The target is the FepC protein from Pasteurellaceae, and the sequence used here may represent a single domain of it.

Target sequence: MEQLKALTPKQTCIVVIHHLSLAYRFCDEVILLKNGEIIAAGETQAVLNPQNLAKGFGIRAEMDQENKEIIKINKL

The starting design is a minibinder of 76 residues: MRMIEILENPNEKNGRPYRIFLVFESGKEELIAERPSKDAPGFSHPTAIYLPPDQKLRILRVYDYETGELISEYPL

Modelled complex:
Amino acid sequence: MEQLKALTPKQTCIVVIHHLSLAYRFCDEVILLKNGEIIAAGETQAVLNPQNLAKGFGIRAEMDQENKEIIKINKL
Amino acid sequence: MRMIEILENPNEKNGRPYRIFLVFESGKEELIAERPSKDAPGFSHPTAIYLPPDQKLRILRVYDYETGELISEYPL
């Protein structure tokens, strides 16, 4: 992830990682899909919030925005 | 670098089959991910797509796999 960012000062990289903590920590933007529909998109911390994670993933998540970490995840 | 994650719940069952395209300002469309049946595990394995600085993204589109109907889109 960090090597990719260092390689390209103006490049866009589209990733499909399916790893929530990695997306939260490393991505600038997220496009959140459910059943092919985009239910939220934009800046990562605006998209990956407790409400959207509950709606899209059925989880309760605690976030540390300053350190870009998901601290805790529980199934709802 | 602008890093964008396309994120879905990989455990979604009975999800709608779809294809995801990147649409460029040139008019080119590039298939980047698909879920070909509701029985497939979401769209696949991790991938990264690096775009040269001279290829400007316009929009992301999600199409129904079976009908070709546009499900959703997001300006990039």

The site is formed largely by target strands, one running from Gln11 to Ile17 and another from Glu29 to Lys34. The binder's first strand lies between them and makes backbone hydrogen bonds to both, while its fourth strand pairs with the other edge of the Gln11 strand. Binder loops and later strands cover the target region from Asn35 to Ala41. All structures and binding outcomes described here are computational predictions, and none has been measured. Each mutant is made from, and compared with, the best design so far, called the working design.

## Mutant 1: E5A

As a variant of the starting design, E5A is predicted to be a stronger binder. Glu5, in the binder's first strand, lies among target Val15, Val16, Ile17, Ala23 and Cys27 and hydrogen-bonds to the backbone of Ile17 and His18. Alanine gives up those side-chain bonds but keeps the strand pairing and fits against target Ile17, Cys27 and Val30. Next to it, binder Ile6 gains a backbone bond with target Ile17. The likely benefit is the removal of a charged group from a confined, mostly nonpolar space. E5A is carried forward.

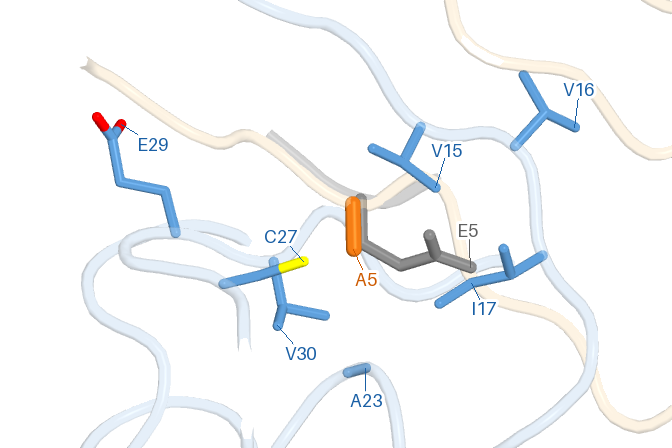
E5A, with the old side chain in gray, the new one in orange and target residues, including Ile17, Cys27 and Val30, in blue. The close-ups each come from a single predicted structure, whose polar contacts are dashed; the text goes by what most predictions agree on, which may be fewer bonds.

## Mutant 2: P41A and S72G

The predicted effect of P41A with S72G on binding is neutral. Binder loop position 41 has no lasting contact with the target in either form. Ser72, in the sixth strand, hydrogen-bonds to the backbone of target Gly36 and Ile38, whereas glycine only grazes Ile38, which suggests that these bonds contribute little. Neither substitution is kept.

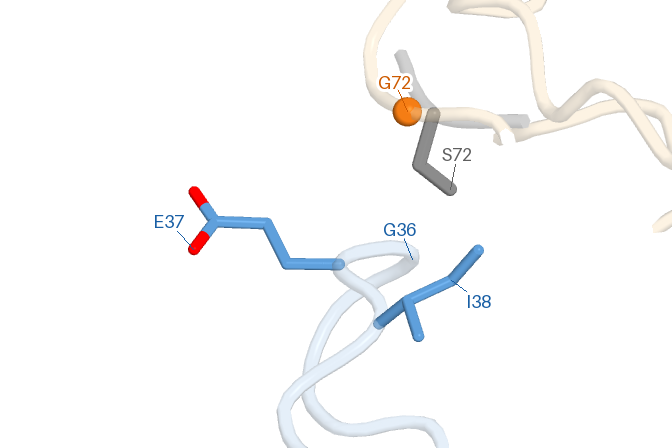
S72G beside target Gly36, Glu37 and Ile38.

## Mutant 3: M3F, I6V and I49V

Under M3F, I6V and I49V, modelled affinity holds steady. In the first strand, Phe3 adds target Val15 to the methionine's contacts with Cys13 and Cys27, while the shorter Val6 no longer reaches target Ile14. Val49, in the fourth strand, still pairs with Ile14. The backbone bonds survive at each position, which may explain the tolerance. The working design is unchanged.

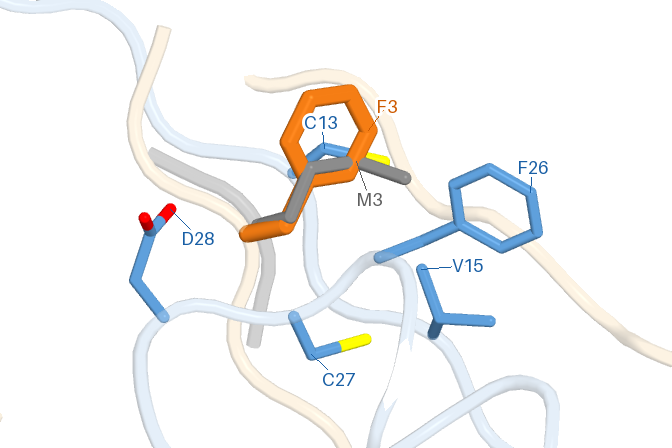
M3F with target Cys13, Val15, Phe26, Cys27 and Asp28.

## Mutant 4: L22F and A48V

For L22F with A48V, the prediction is that binding deteriorates. Phe22, in the binder's second strand, meets target Ile14 as leucine does. Val48, in the fourth, rests against target Val15, which alanine scarcely reaches. Elsewhere, binder Phe43 loses target Ile17 and binder Leu7 gains target Leu48. These contacts do not clearly explain the decline, and the pair is discarded.

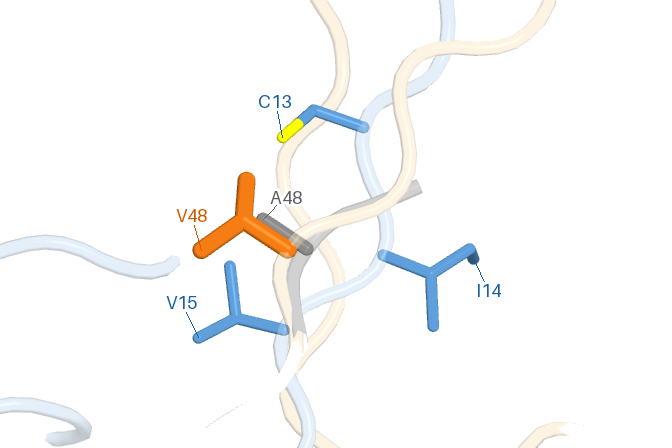
A48V beside target Cys13, Ile14 and Val15.

## Mutant 5: E8Y, A48V and Y50I

The mutant carrying E8Y, A48V and Y50I is computed to bind more strongly than the working design. Glu8, at the end of the first strand, only skims the target. Tyrosine lies against target Val16, Ile17 and His18 and adds a backbone bond with Ile17. Val48 again meets target Val15, and Ile50 preserves the contact of Tyr50 with target Cys13. Binder Glu12 trades its salt bridge with target Lys34 for a hydrogen bond to the backbone of Asn35.

An aromatic residue that covers surface and extends the strand pairing is a plausible source of the gain, although its contribution is not isolated. All three substitutions are carried forward.

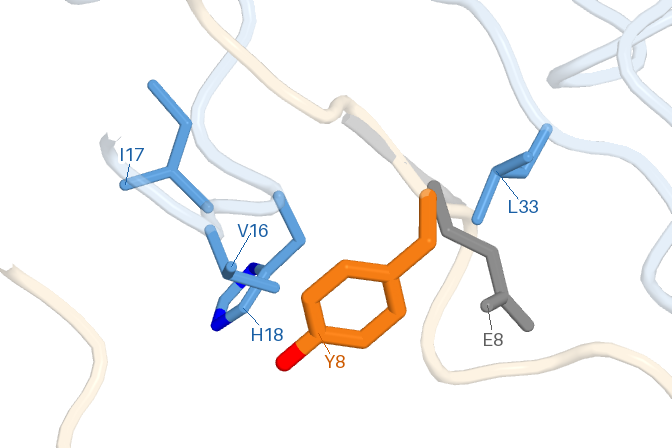
E8Y with target Val16, Ile17, His18 and Leu33.

## Mutant 6: Y8Q, T47V and L51Q

The modelled effect of Y8Q, T47V and L51Q on binding is negative. Gln8 touches target Leu33 but loses the tyrosine's contacts and its backbone bond with Ile17. Val47, in a loop, and Gln51, in the fourth strand, reproduce the contacts of the residues they replace. Position 8 is therefore the likeliest cause, and the mutant is set aside.

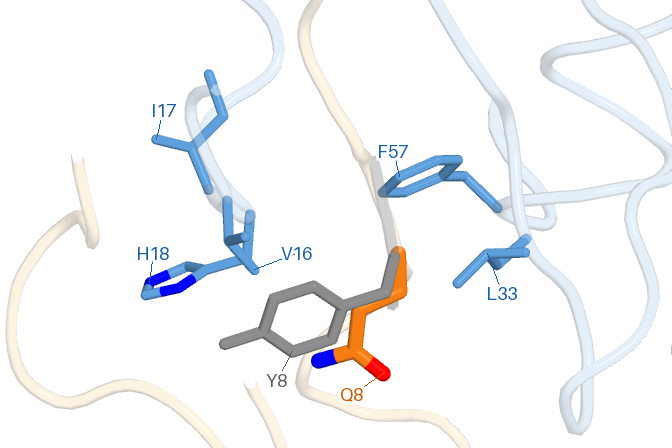
Y8Q with target Val16, Ile17, His18, Leu33 and Phe57.

## Mutant 7: N9P, I32Y and L51K

Under N9P, I32Y and L51K, predicted affinity goes down. Pro9 adds a loop contact with target Lys34, and Tyr32 reaches from the third strand to hydrogen-bond with the backbone of target Ile14 and Val16. Lys51 stays paired with target Thr12 but loses the leucine's packing there and its bond to Gln11. The binder's first strand also sheds contacts at Arg2, Ile4 and Leu7. These losses may outweigh the new bonds, and none of the substitutions is kept.

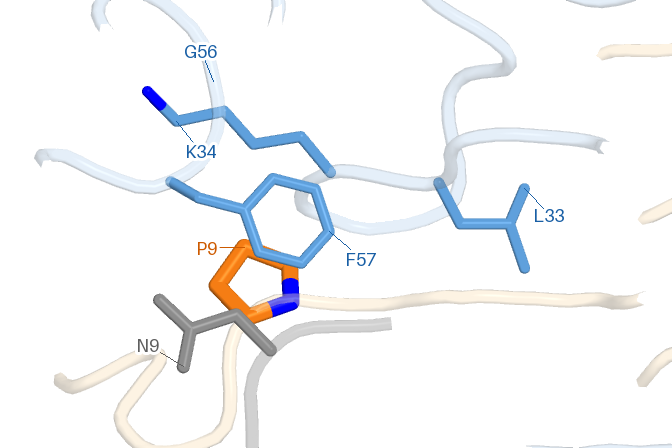
N9P near target Leu33, Lys34, Gly56 and Phe57.

## Mutant 8: Y18V and D54E

For Y18V with D54E, the computed result is that binding improves. Tyr18, in the binder's second strand, lies against target Leu33, Asn35 and Gly36, while valine only brushes Gly36. Loop position 54 makes no stable contact with either side chain. Binder Phe43 now reaches target Leu33, perhaps using room that the tyrosine vacates, but Ile71 and Ser72 lose their contacts with target Gly36. The contacts leave the gain largely unexplained. Both substitutions enter the working design.

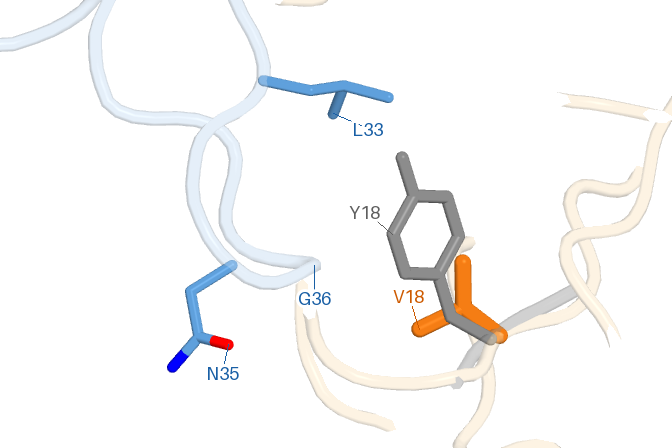
Y18V beside target Leu33, Asn35 and Gly36.

## Mutant 9: I6V and G15P

The variant with I6V and G15P is expected to be as effective a binder as the working design. Val6 loses target Ile14 but retains Val16, Leu33 and its backbone bonds. Loop position 15 sits at the fringe of target Asn35 as either glycine or proline, so stiffening it seems to offer little. The pair is not adopted.

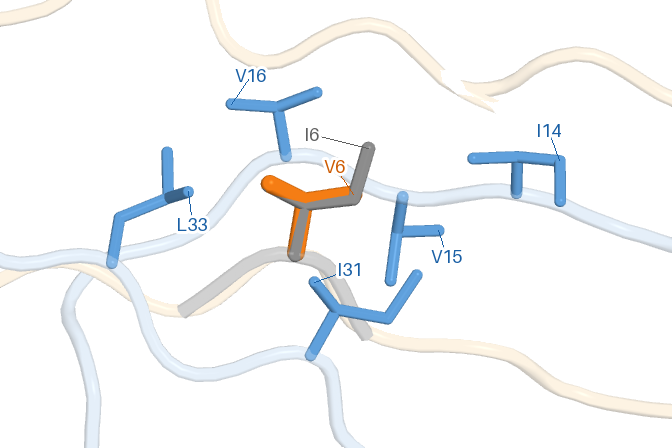
I6V among target Ile14, Val15, Val16, Ile31 and Leu33.

## Mutant 10: R2H, E12A and V18T

Together, R2H, E12A and V18T have a negative effect on predicted binding. His2 maintains the first strand's backbone bonds but lacks the arginine's salt bridge with target Glu29. Ala12 gives up the glutamate's contacts with target Lys34 and Asn35, and binder Arg16, in the same loop, loses its bond to Asn35. Thr18, like valine, hardly engages the target. The lost polar interactions probably account for the decline, though their shares cannot be separated. The working design stands.

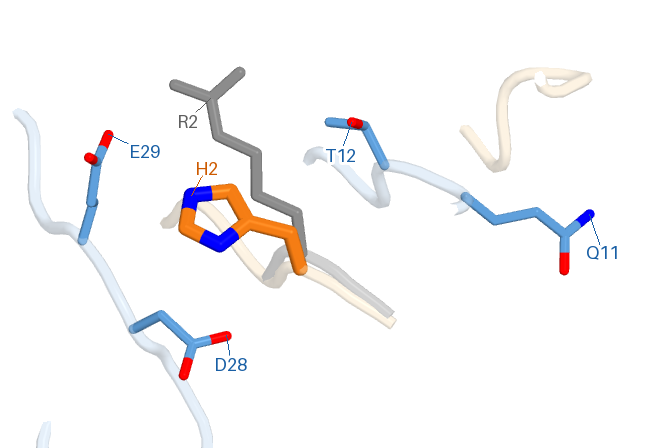
R2H with target Gln11, Thr12, Asp28 and Glu29.

## Mutant 11: I6V

Under I6V alone, computed affinity holds steady. Shortening this first-strand side chain again removes the contact with target Ile14 while sparing those with Val16 and Leu33. Both residues are β-branched and well suited to a strand, and the extra reach of isoleucine appears dispensable. Ile6 stays.

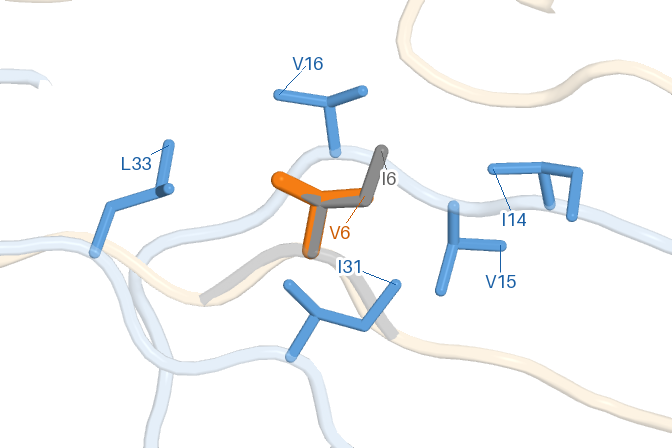
I6V with target Ile14, Val16 and Leu33 and their neighbours.

## Mutant 12: M3F, E29R and P52T

For M3F, E29R and P52T, the prediction is that binding stays about the same. Phe3 occupies the methionine's place against target Cys13 and Cys27, with the same backbone bonds. Binder positions 29, in the third strand, and 52, in a loop, make no persistent target contact before or after, which may be why even a charge reversal is tolerated. Nothing is carried forward.

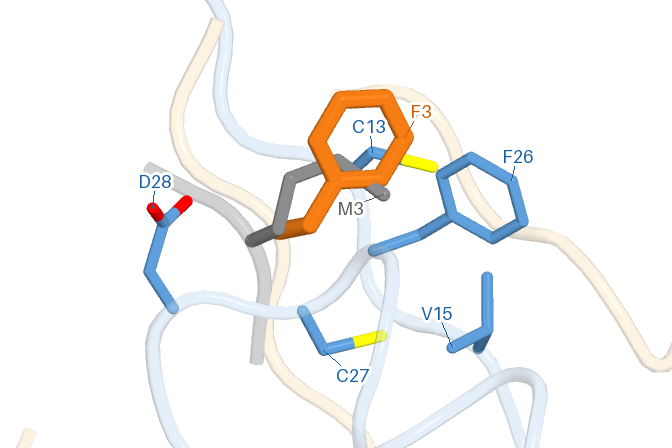
M3F near target Cys13, Val15, Phe26, Cys27 and Asp28.

## Mutant 13: I49V

As a variant of the working design, I49V is modelled as an equally effective binder. Valine loses the side-chain contact with target Ile14 but keeps the backbone pairing with it. This fourth-strand position thus seems to act mainly through its main chain. Ile49 is retained.

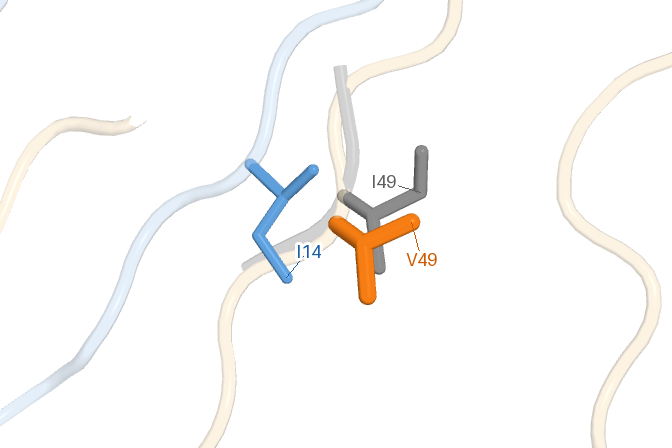
I49V beside target Ile14.

## Mutant 14: A5F

The predicted effect of A5F on binding is negative. The ring preserves the strand pairing and reaches target Val15, Leu22 and Ala23, while the alanine's contact with Val30 is lost. Phenylalanine matches the nonpolar character of this space, so its size is the probable difficulty: touching more of the target need not mean fitting it better. Ala5 stays.

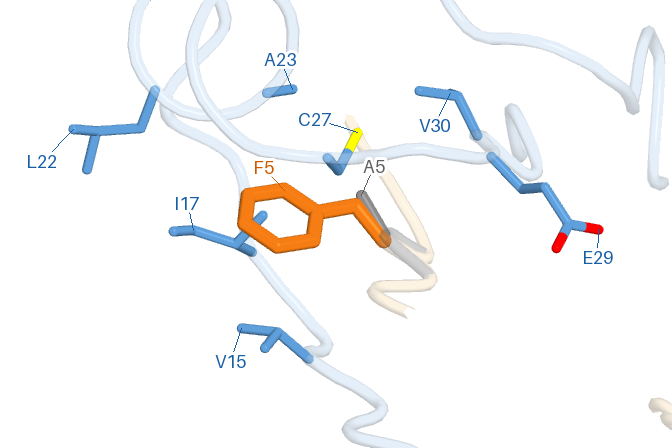
A5F among target Val15, Ile17, Leu22, Ala23, Cys27 and Val30.

## Mutant 15: N14Q

Under N14Q, affinity is expected to hold steady. Either amide at this binder loop position makes only glancing contact with target Asn35. Binder Glu12 loses its contact with target Lys34 at no evident cost. The substitution is not kept.

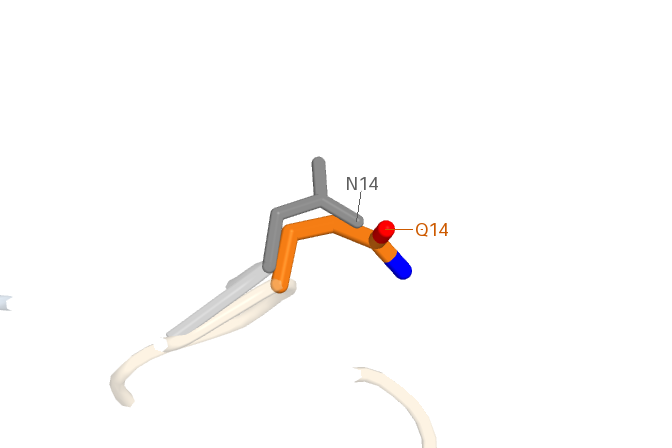
N14Q, with no target residue close enough to be drawn.

## Mutant 16: A5W, Y8M and I49M

For A5W, Y8M and I49M, the computed result is that binding deteriorates sharply. Trp5 reaches target Val15, Leu22 and Ala23 and hydrogen-bonds to the backbone of Ile17. Met8 exchanges the tyrosine's contacts for target Leu33, and Met49 keeps only its backbone pairing with target Ile14. Binder positions 6 and 8 both lose their backbone bonds with Ile17. Crowding at position 5 and the loss of the ring at position 8 may together loosen this end of the strand. The mutant is discarded.

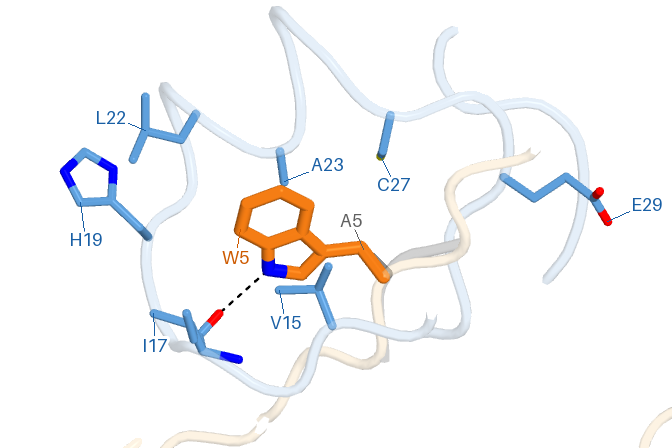
A5W among target Val15, Ile17, His19, Leu22, Ala23 and Cys27.

## Mutant 17: N9D and V48I

The mutant with N9D and V48I is predicted to bind about as well as the working design. Asp9 meets target Phe57 just as asparagine does, and Ile48 maintains the valine's contact with target Val15. Similar shapes making the same contacts are consistent with this outcome. Neither substitution is adopted.

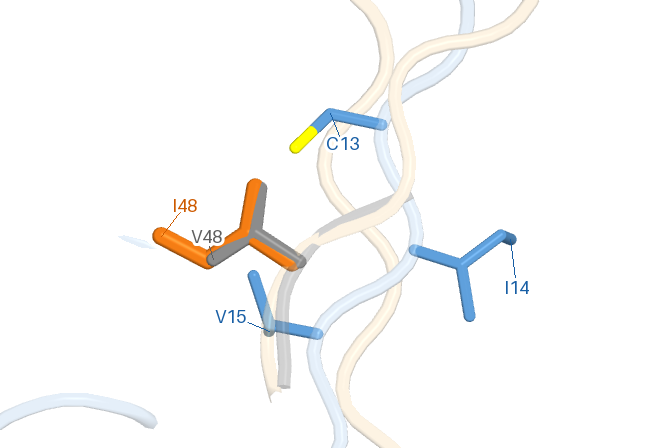
V48I beside target Cys13, Ile14 and Val15.

## Mutant 18: M3F and Y8E

The modelled effect of M3F with Y8E on binding is strongly negative. Phe3 keeps the methionine's contacts. Glu8 touches target Leu33 but loses Val16, Ile17 and His18, along with the backbone bond to Ile17, and binder Glu12 disengages from target Lys34 and Asn35. Because M3F also occurs in two neutral mutants, Y8E is the probable cause. The pair is not kept.

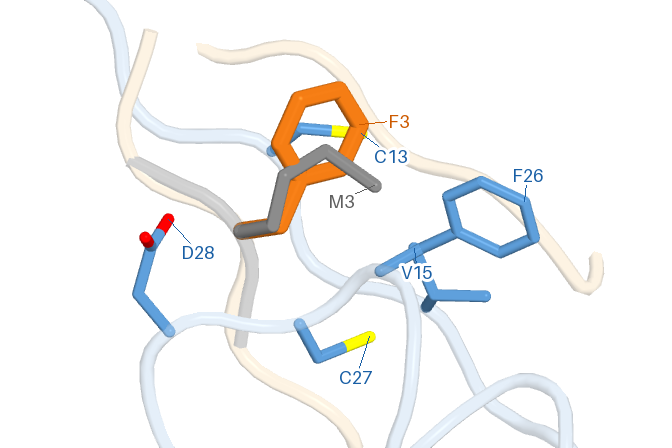
M3F alongside target Cys13, Val15, Phe26, Cys27 and Asp28.

## The resulting design

The best design overall is mutant 8, which carries E5A, E8Y, Y18V, A48V, Y50I and D54E. It is predicted to bind far better than the starting design, and its interface is modelled with confidence.

Final sequence: MRMIAILYNPNEKNGRPVRIFLVFESGKEELIAERPSKDAPGFSHPTVIILPPEQKLRILRVYDYETGELISEYPL

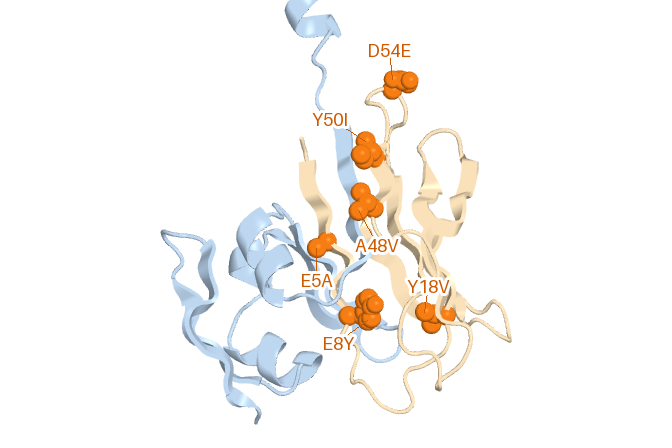
The whole final complex, with the target in pale blue, the binder in pale orange and the side chains that differ from the start as orange spheres.

The predictions favor a binder whose first strand, positions 2 to 8, pairs with target strands on both sides, supported by backbone pairing from positions 47, 49 and 51. The clearest preference is for a small nonpolar side chain at position 5, where alanine outperforms both glutamate and phenylalanine in single substitutions. Tyrosine is favored at position 8, against target Val16 to His18: every mutant that replaces it fares worse, although each has other changes too. More tentatively, the predictions favor keeping binder Arg2 opposite target Glu29 and binder Glu12 beside target Asn35.

Nonpolar side chains serve at binder positions 3, 6, 48 and 49, with some latitude: methionine or phenylalanine at the first, and isoleucine or valine at the others. Binder Ile4 and Leu7 make broad, largely nonpolar contacts, but no alternatives are tested. The changes to avoid, on these predictions, are charge or bulk at position 5, replacement of the position 8 ring by a flexible side chain, and new contacts that come at the expense of those along the first strand.